Nanobody design against a Sphingomonadaceae nucleotidyltransferase domain-containing protein

Target sequence: MTESVAVYGFGSFFNGKARPHDIDLLLVHRSTDSESCKFAIDCKAQIKSELPAADVVMLSQAEAESLDFLERAKAIKLDNVSAATMEADVRELANRLLRR

Starting nanobody, numbered sequentially rather than by an antibody scheme: QVQLVESGGGSVQAGGSLRLSCAASGYPFSYLAIGWFRQAPGKEREGVAALRVLGGSTYYADSVKGRFTVSLDNAKNTVYLQMNSLKPEDTALYYCAAGLPYGSLRSLEGSYAYWGQGTQVTVSA

Predicted complex (target, then binder):
């Protein structure tokens, strides 16, 4: 079984003024099960190592739906990160965000 | 709709500690972002620390990083600000504020619509 998270951007870095502040990222992970939460935590840690300025919010899919987070935050889908390729996926995401 | 009650303020010597509490009611606690702000006499109000109740993210102003910690108790619908290594410069009226969690935690504008009455913190040299 291969865990995955969907990664979205929100906040002013993505939706606001051209001046970057913290990079607000949302990880949407499968569920509140321990396997899903552990992967989301590992992914958040990897993202923070590549992008120290990132503020990473973790929500399960049900939590994101309950808050209507994607729509209310005007979140922009950036990528998925798979447990099978986590380090490479995060590296590519970080490189793309740093080129902005 | 959201009611916020601060407590825990008081007077303390420099180097001391205080813990402020912010009890929230009138809206589902898990759906809030809670920020702590302070205002000293003659100065503008400034953001100190914040957290999203659901989602796990926090923010600290540079002036308090390493000294102040936000935490929460879901059972009591309460957010805490633990203030350690207090300095006379920390003397201020401290407010908690609540808003929806959909933007940056560090911004004062537009994020925090509901405010408590404030609790005074005084730090003697």
């Amino acid at each position: 079984m291969t865990e995955s998270v969907a990664v979205y951007g929100f906040g002013s870095f993505f939706n606001g003024k051209a001046r970057p502040h913290d990079i607000d990222l949302l990880l949407v992970h499968r569920s509140t099960d321990s396997e899903s939460c552990k992967f989301a935590i590992d992914c958040k840690a990897q993202i923070k190592s590549e992008l120290p300025a990132a503020d990473v919010v973790m929500l399960s899919q049900a939590e994101a739906e309950s808050l209507d987070f994607l729509e209310r935050a005007k979140a922009i889908k950036l990528d998925n990160v798979s447990a099978a390729t986590m380090e490479a996926d995060v590296r590519e995401l970080a490189n793309r965000l740093l080129r902005r | 709709q959201v009611q916020l009650v601060e407590s825990g303020g008081g007077s303390v010597q420099a180097g001391g500690s205080l813990r402020l509490s912010c009890a929230a009611s009138g809206y589902p606690f898990s759906y809030l972002a809670i920020g702590w702000f302070r205002q000293a006499p003659g100065k503008e109000r400034e953001g100190v620390a914040a957290l999203r109740v659901l989602g796990g993210s926090t923010y600290y102003a540079d002036s308090v990083k390493g000294r102040f910690t936000v935490s929460l108790d879901n059972a009591k619908n309460t957010v805490y600000l633990q203030m350690n290594s207090l300095k006379p410069e920390d003397t201020a009226l401290y407010y908690c504020a609540a808003g929806l969690p959909y933007g940056s935690l560090r911004s004062l504008e537009g994020s925090y619509a509901y405010w408590g009455q404030g609790t005074q913190v005084t730090v003697s040299a």

Every structure and binding outcome described here is a computed prediction, not a measurement.

Step 1. G103→V, in the binder's CDR3, comes out behind the starting design in the prediction. The glycine only grazes target F10, and with valine no reliable binding pose emerges. A branched side chain may strain the loop in this setting. The starting design remains the incumbent.

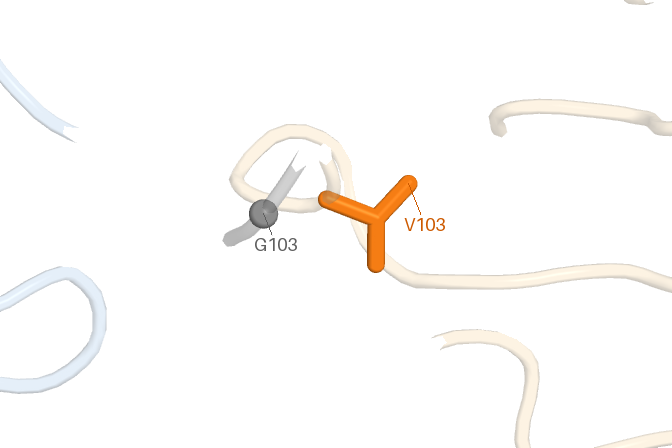
G103→V, with the old side chain gray and the new one orange; target residues, blue in these close-ups, are too distant to appear. Throughout, dashed lines are the polar contacts of just the one model drawn; the text counts only contacts that most of the models share.

Step 2. Y31→W in CDR1 with P101→F in CDR3 is predicted to be severely damaging. Y31 hydrogen-bonds to target S66 and rests against target L67, while P101 brushes target F69. The variant has no convincing pose, perhaps because the larger rings do not fit, and is discarded.

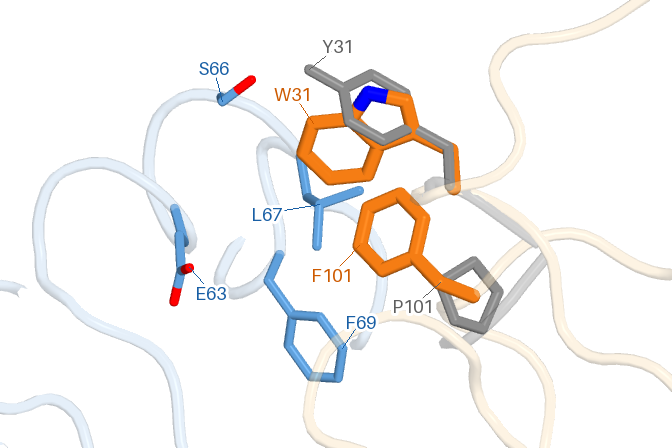
Y31→W and P101→F, overlaid on the earlier pose, with target E63, S66, L67 and F69.

Step 3. G55→S in CDR2, with Y102→F and S107→V in CDR3, is expected to enhance affinity, and becomes the incumbent. Binder position 55 trades a backbone hydrogen bond to target M58 for a hydrogen bond to target D55 and packing against target V57. F102 gives up tyrosine's contacts with target L67, including a backbone hydrogen bond, but still lies against target F69, R72 and A73. Position 107 makes no lasting contact either way.

The pose also shifts. Binder R52 gains a salt bridge to target D24, binder S57 hydrogen-bonds to target D55, and binder L54 moves from target E63 to target V57. Y31 loses its bond to target S66, and binder R106 its salt bridge to target D22. No single substitution can be credited.

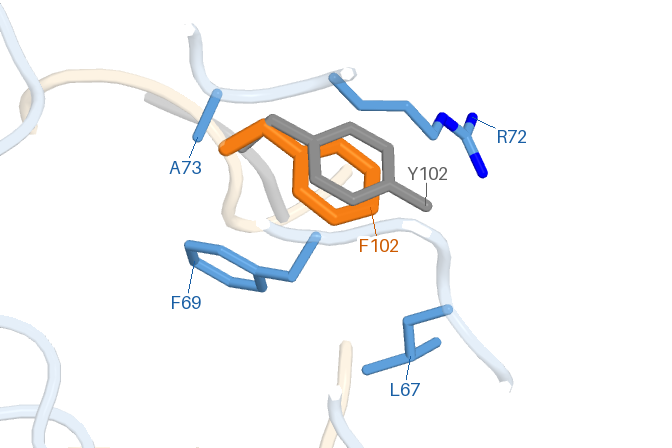
Y102→F with target L67, F69, R72 and A73.

Step 4. Y31→F, S55→R and G103→T together fall far behind in the prediction and are dropped. No dependable pose remains. F31 could in principle keep tyrosine's packing against target L67, but arginine may be too long to replace serine's hydrogen bond to target D55, despite its complementary charge. T103 adds bulk where glycine skims target F10 and G11.

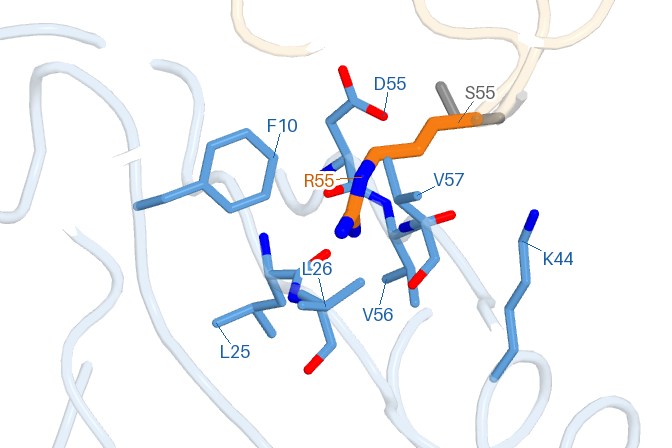
S55→R, overlaid on the earlier pose, with target residues including F10, K44, D55 and V57.

Step 5. A33→I, in CDR1, is predicted to be strongly advantageous and is carried forward. Neither residue holds a steady contact with the target. Binder R52 gains packing against target D55, while binder S55 loses its packing against target V57. These small changes do not explain the gain; isoleucine may support the binding loops from within the nanobody.

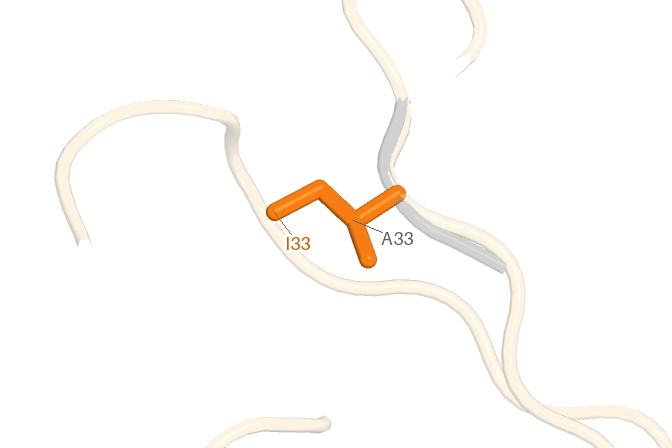
A33→I, with no target residue near enough to be shown.

Step 6. F102→H with S104→N is expected to reduce affinity sharply, so the incumbent stays. F102 packs against target F69, R72 and A73, and CDR3's S104 hydrogen-bonds to target D24 and to the side chain and backbone of target S12. The variant cannot be placed with confidence. Histidine may be too polar for the first site, or asparagine too large for the second.

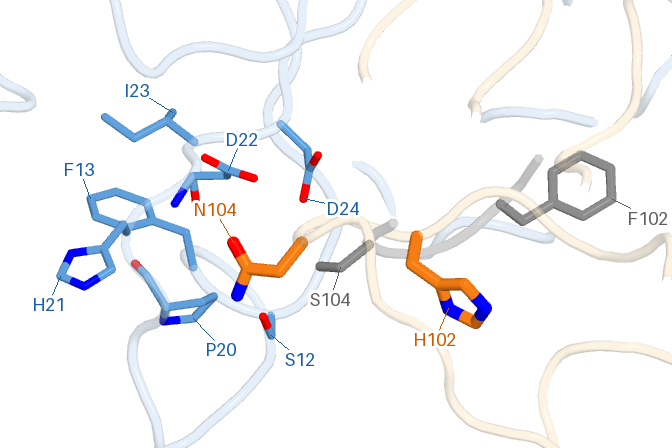
F102→H and S104→N, overlaid on the earlier pose, with target residues including S12, D22 and D24.

Step 7. The prediction puts R52→K with S55→L far behind, and neither is kept. Binder R52 forms salt bridges with target D24 and D55 and packs against target F10 and D55; the variant has no reliable pose. Lysine keeps the charge but lacks the broad guanidinium group suited to spanning carboxylates, and leucine cannot make serine's hydrogen bond to target D55. Either loss could be responsible.

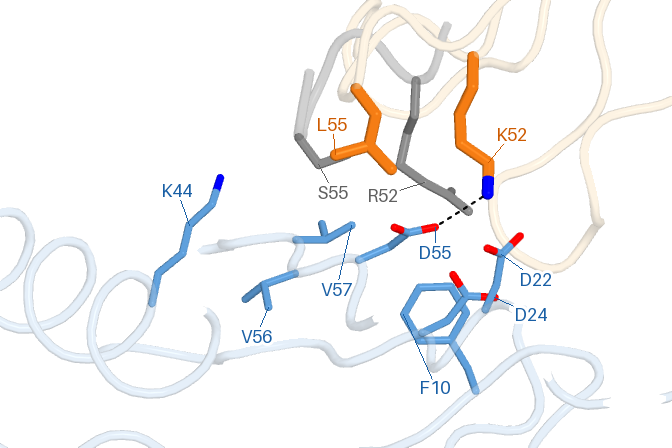
R52→K and S55→L with target residues including F10, D24, D55 and V57.

Step 8. G99→A with G103→V, both in CDR3, comes out ahead in the prediction and becomes the incumbent. Position 99 stays clear of the target, V103 grazes target F10 just as glycine does, and binder R52 picks up packing against target V57. Replacing glycines may stiffen the loop. The same valine is unfavorable in step 1, so its effect seems to depend on A99 or the substitutions adopted since.

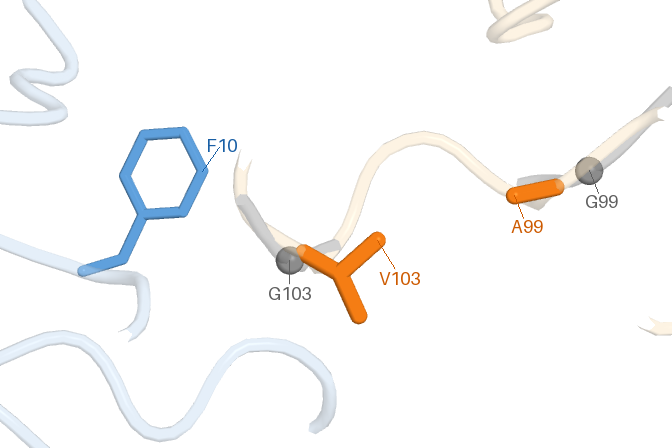
G103→V and G99→A with target F10.

Step 9. R52→I with V103→I is predicted to be highly damaging and is set aside. No credible pose is found. Isoleucine at binder position 52 cannot replace the salt bridges to target D24 and D55, even if it could pack against target F10 and V57. That is the likelier cause, although extra bulk at 103, beside target F10, may contribute.

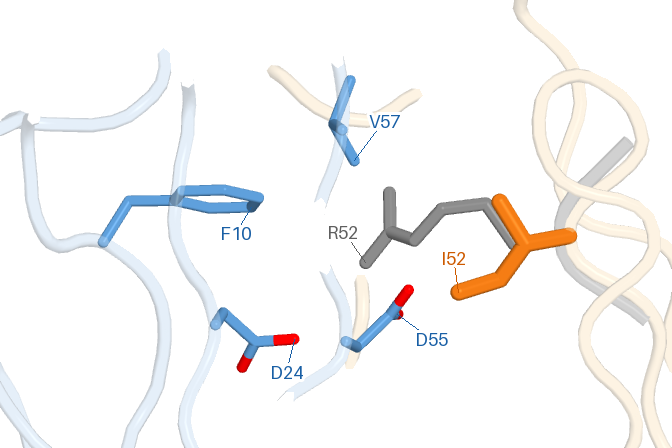
R52→I, overlaid on the earlier pose, with target F10, D24, D55 and V57.

Step 10. A large drop in affinity is expected from Y31→M with L105→R, leaving the incumbent unchanged. Y31 now hydrogen-bonds to target E63 and packs against target L67, and methionine lacks both its hydroxyl and its ring. CDR3's L105 lies at the fringe of target D22, D24 and D55. Arginine might seem suited to those acids, yet the variant has no settled pose.

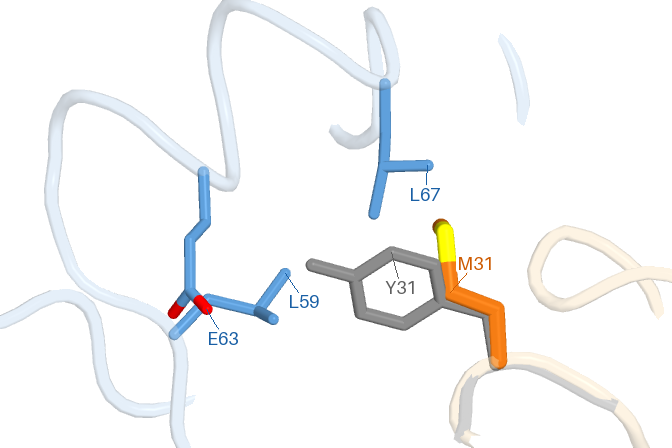
Y31→M, overlaid on the earlier pose, with target L59, E63 and L67.

Step 11. P101→L alone lands far behind in the prediction and is rejected. Leucine packs against target F69 just as proline does, so the contacts do not account for the loss. Proline's constrained backbone may hold CDR3 in a shape that presents neighboring F102 to the target.

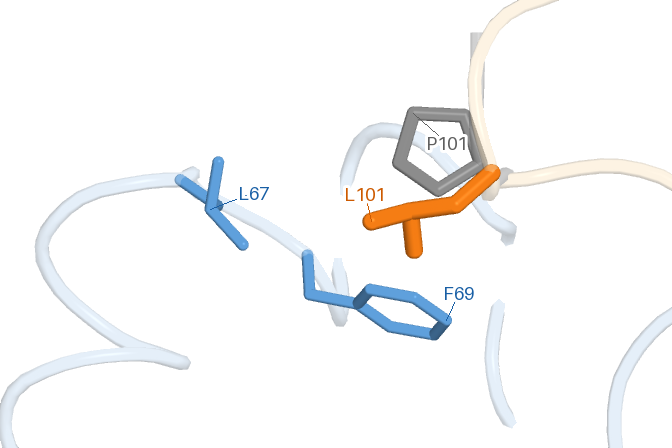
P101→L with target L67 and F69.

Step 12. S104→R is predicted to be very damaging, and serine stays. Arginine keeps a hydrogen bond to target S12 but loses those to the S12 backbone and to target D24, with no salt bridge in return. The site appears to need a short hydroxyl side chain more than a positive charge.

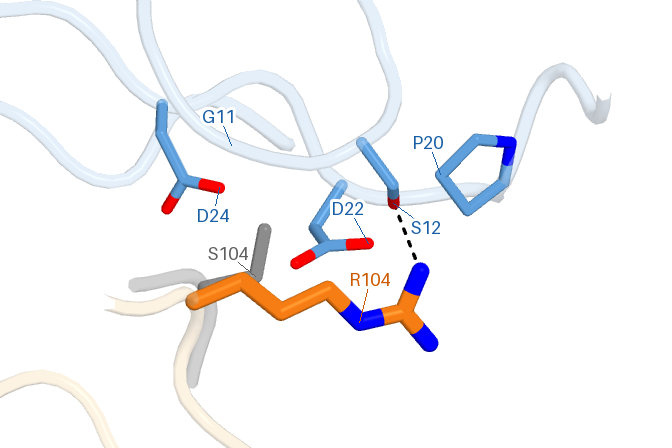
S104→R with target G11, S12, P20, D22 and D24.

Step 13. L54→I, S57→Y and F102→I are together expected to reduce affinity greatly, and none is retained. In the incumbent, L54 packs against target V57 and L59, S57 hydrogen-bonds to target D55, and F102 covers target L67, F69, R72 and A73. The variant yields no trustworthy pose. Isoleucine may fit either hydrophobic patch poorly, and tyrosine would displace serine's hydroxyl, but the effects cannot be separated.

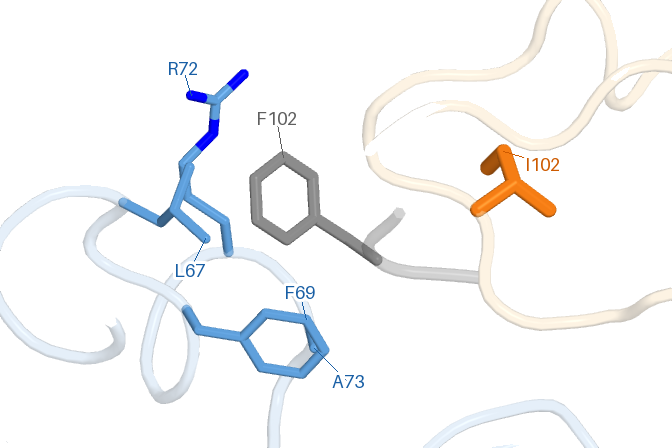
F102→I, overlaid on the earlier pose, with target L67, F69, R72 and A73.

Step 14. S30→R in CDR1 with S57→R in CDR2 is predicted to be advantageous, giving a new incumbent. R30 forms a salt bridge with target E63, where serine has no steady contact. Binder R57 loses serine's hydrogen bond to target D55 but still packs there, and reaches a salt bridge with target D22 and hydrogen bonds to the backbone of target P52 and A54. The combined gains apparently outweigh its closeness to the positively charged target K48.

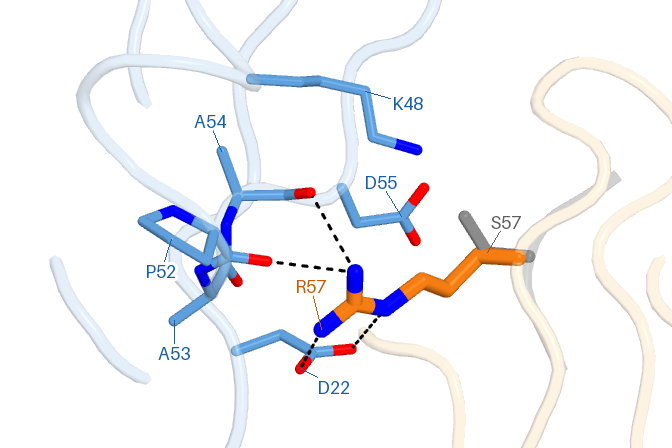
S57→R with target D22, K48, P52, A53, A54 and D55.

Step 15. Y27→R, R30→V and F102→I come out far behind in the prediction and are not adopted. No pose is predicted with confidence. CDR1's Y27 only brushes target L67, but valine removes R30's salt bridge to target E63, and isoleucine removes the ring lying against target L67, F69, R72 and A73. F102→I also appears in step 13, which casts suspicion on it without isolating it.

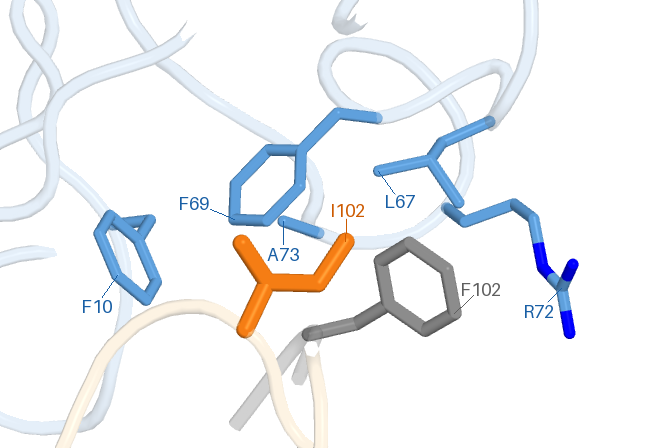
F102→I, overlaid on the earlier pose, with target F10, L67, F69, R72 and A73.

Step 16. P101→V with F102→Q is expected to reduce affinity markedly, and the incumbent stands. V101 still packs against target F69, while Q102 keeps target F69 and A73 but loses L67 and R72. Binder S104 loses a hydrogen bond to target S12, although binder R52 gains packing against target D55. A looser loop and a less hydrophobic side chain are both plausible causes.

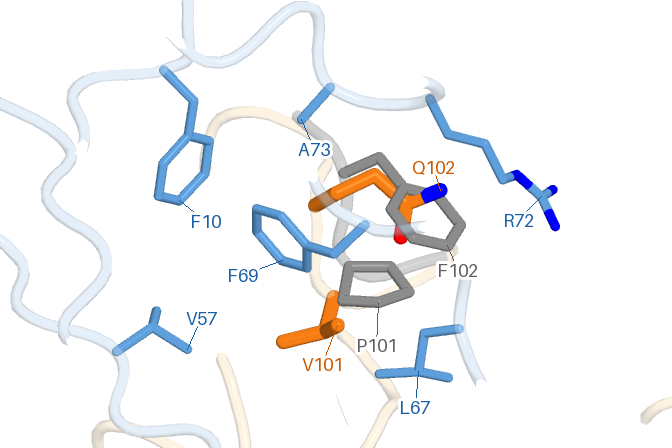
F102→Q and P101→V with target F10, V57, L67, F69, R72 and A73.

The best design is that of step 14, carrying S30→R, A33→I, G55→S, S57→R, G99→A, Y102→F, G103→V and S107→V. It comes out far ahead of the start in the prediction, with a confidently modelled interface.

Final sequence: QVQLVESGGGSVQAGGSLRLSCAASGYPFRYLIIGWFRQAPGKEREGVAALRVLSGRTYYADSVKGRFTVSLDNAKNTVYLQMNSLKPEDTALYYCAAALPFVSLRVLEGSYAYWGQGTQVTVSA

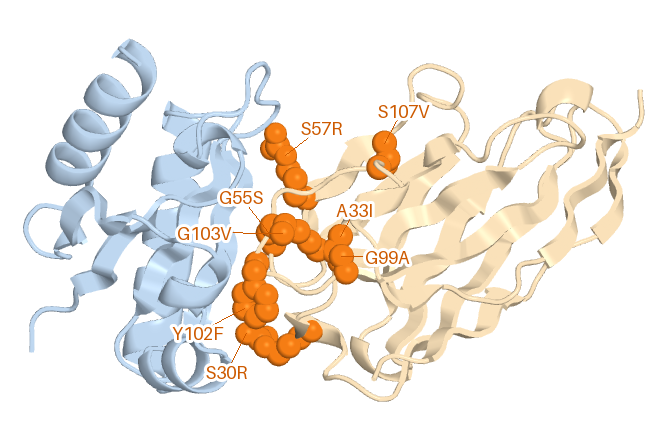
The whole final complex, with the target pale blue, the binder pale orange and side chains that differ from the start as orange spheres.

The predictions favor a binder that meets the target's acidic residues with well-placed arginines: R52 at target D24 and D55, R57 at target D22, and R30 at target E63. They favor small hydroxyl side chains close in, with binder S55 at target D55 and S104 at target S12 and D24. On the hydrophobic surfaces, they favor F102 against target L67, F69, R72 and A73, P101 against target F69, and L54 against target V57 and L59, while Y31 links target L67 and E63. Away from the interface, isoleucine at binder position 33 is strongly favored.

The predictions most directly argue against replacing P101 with leucine or S104 with arginine. With less certainty, since these substitutions come in combinations, they also disfavor replacing R52 or Y31, putting a polar or aliphatic side chain at 102, and crowding arginine into binder positions 55 or 105 merely because acids are nearby.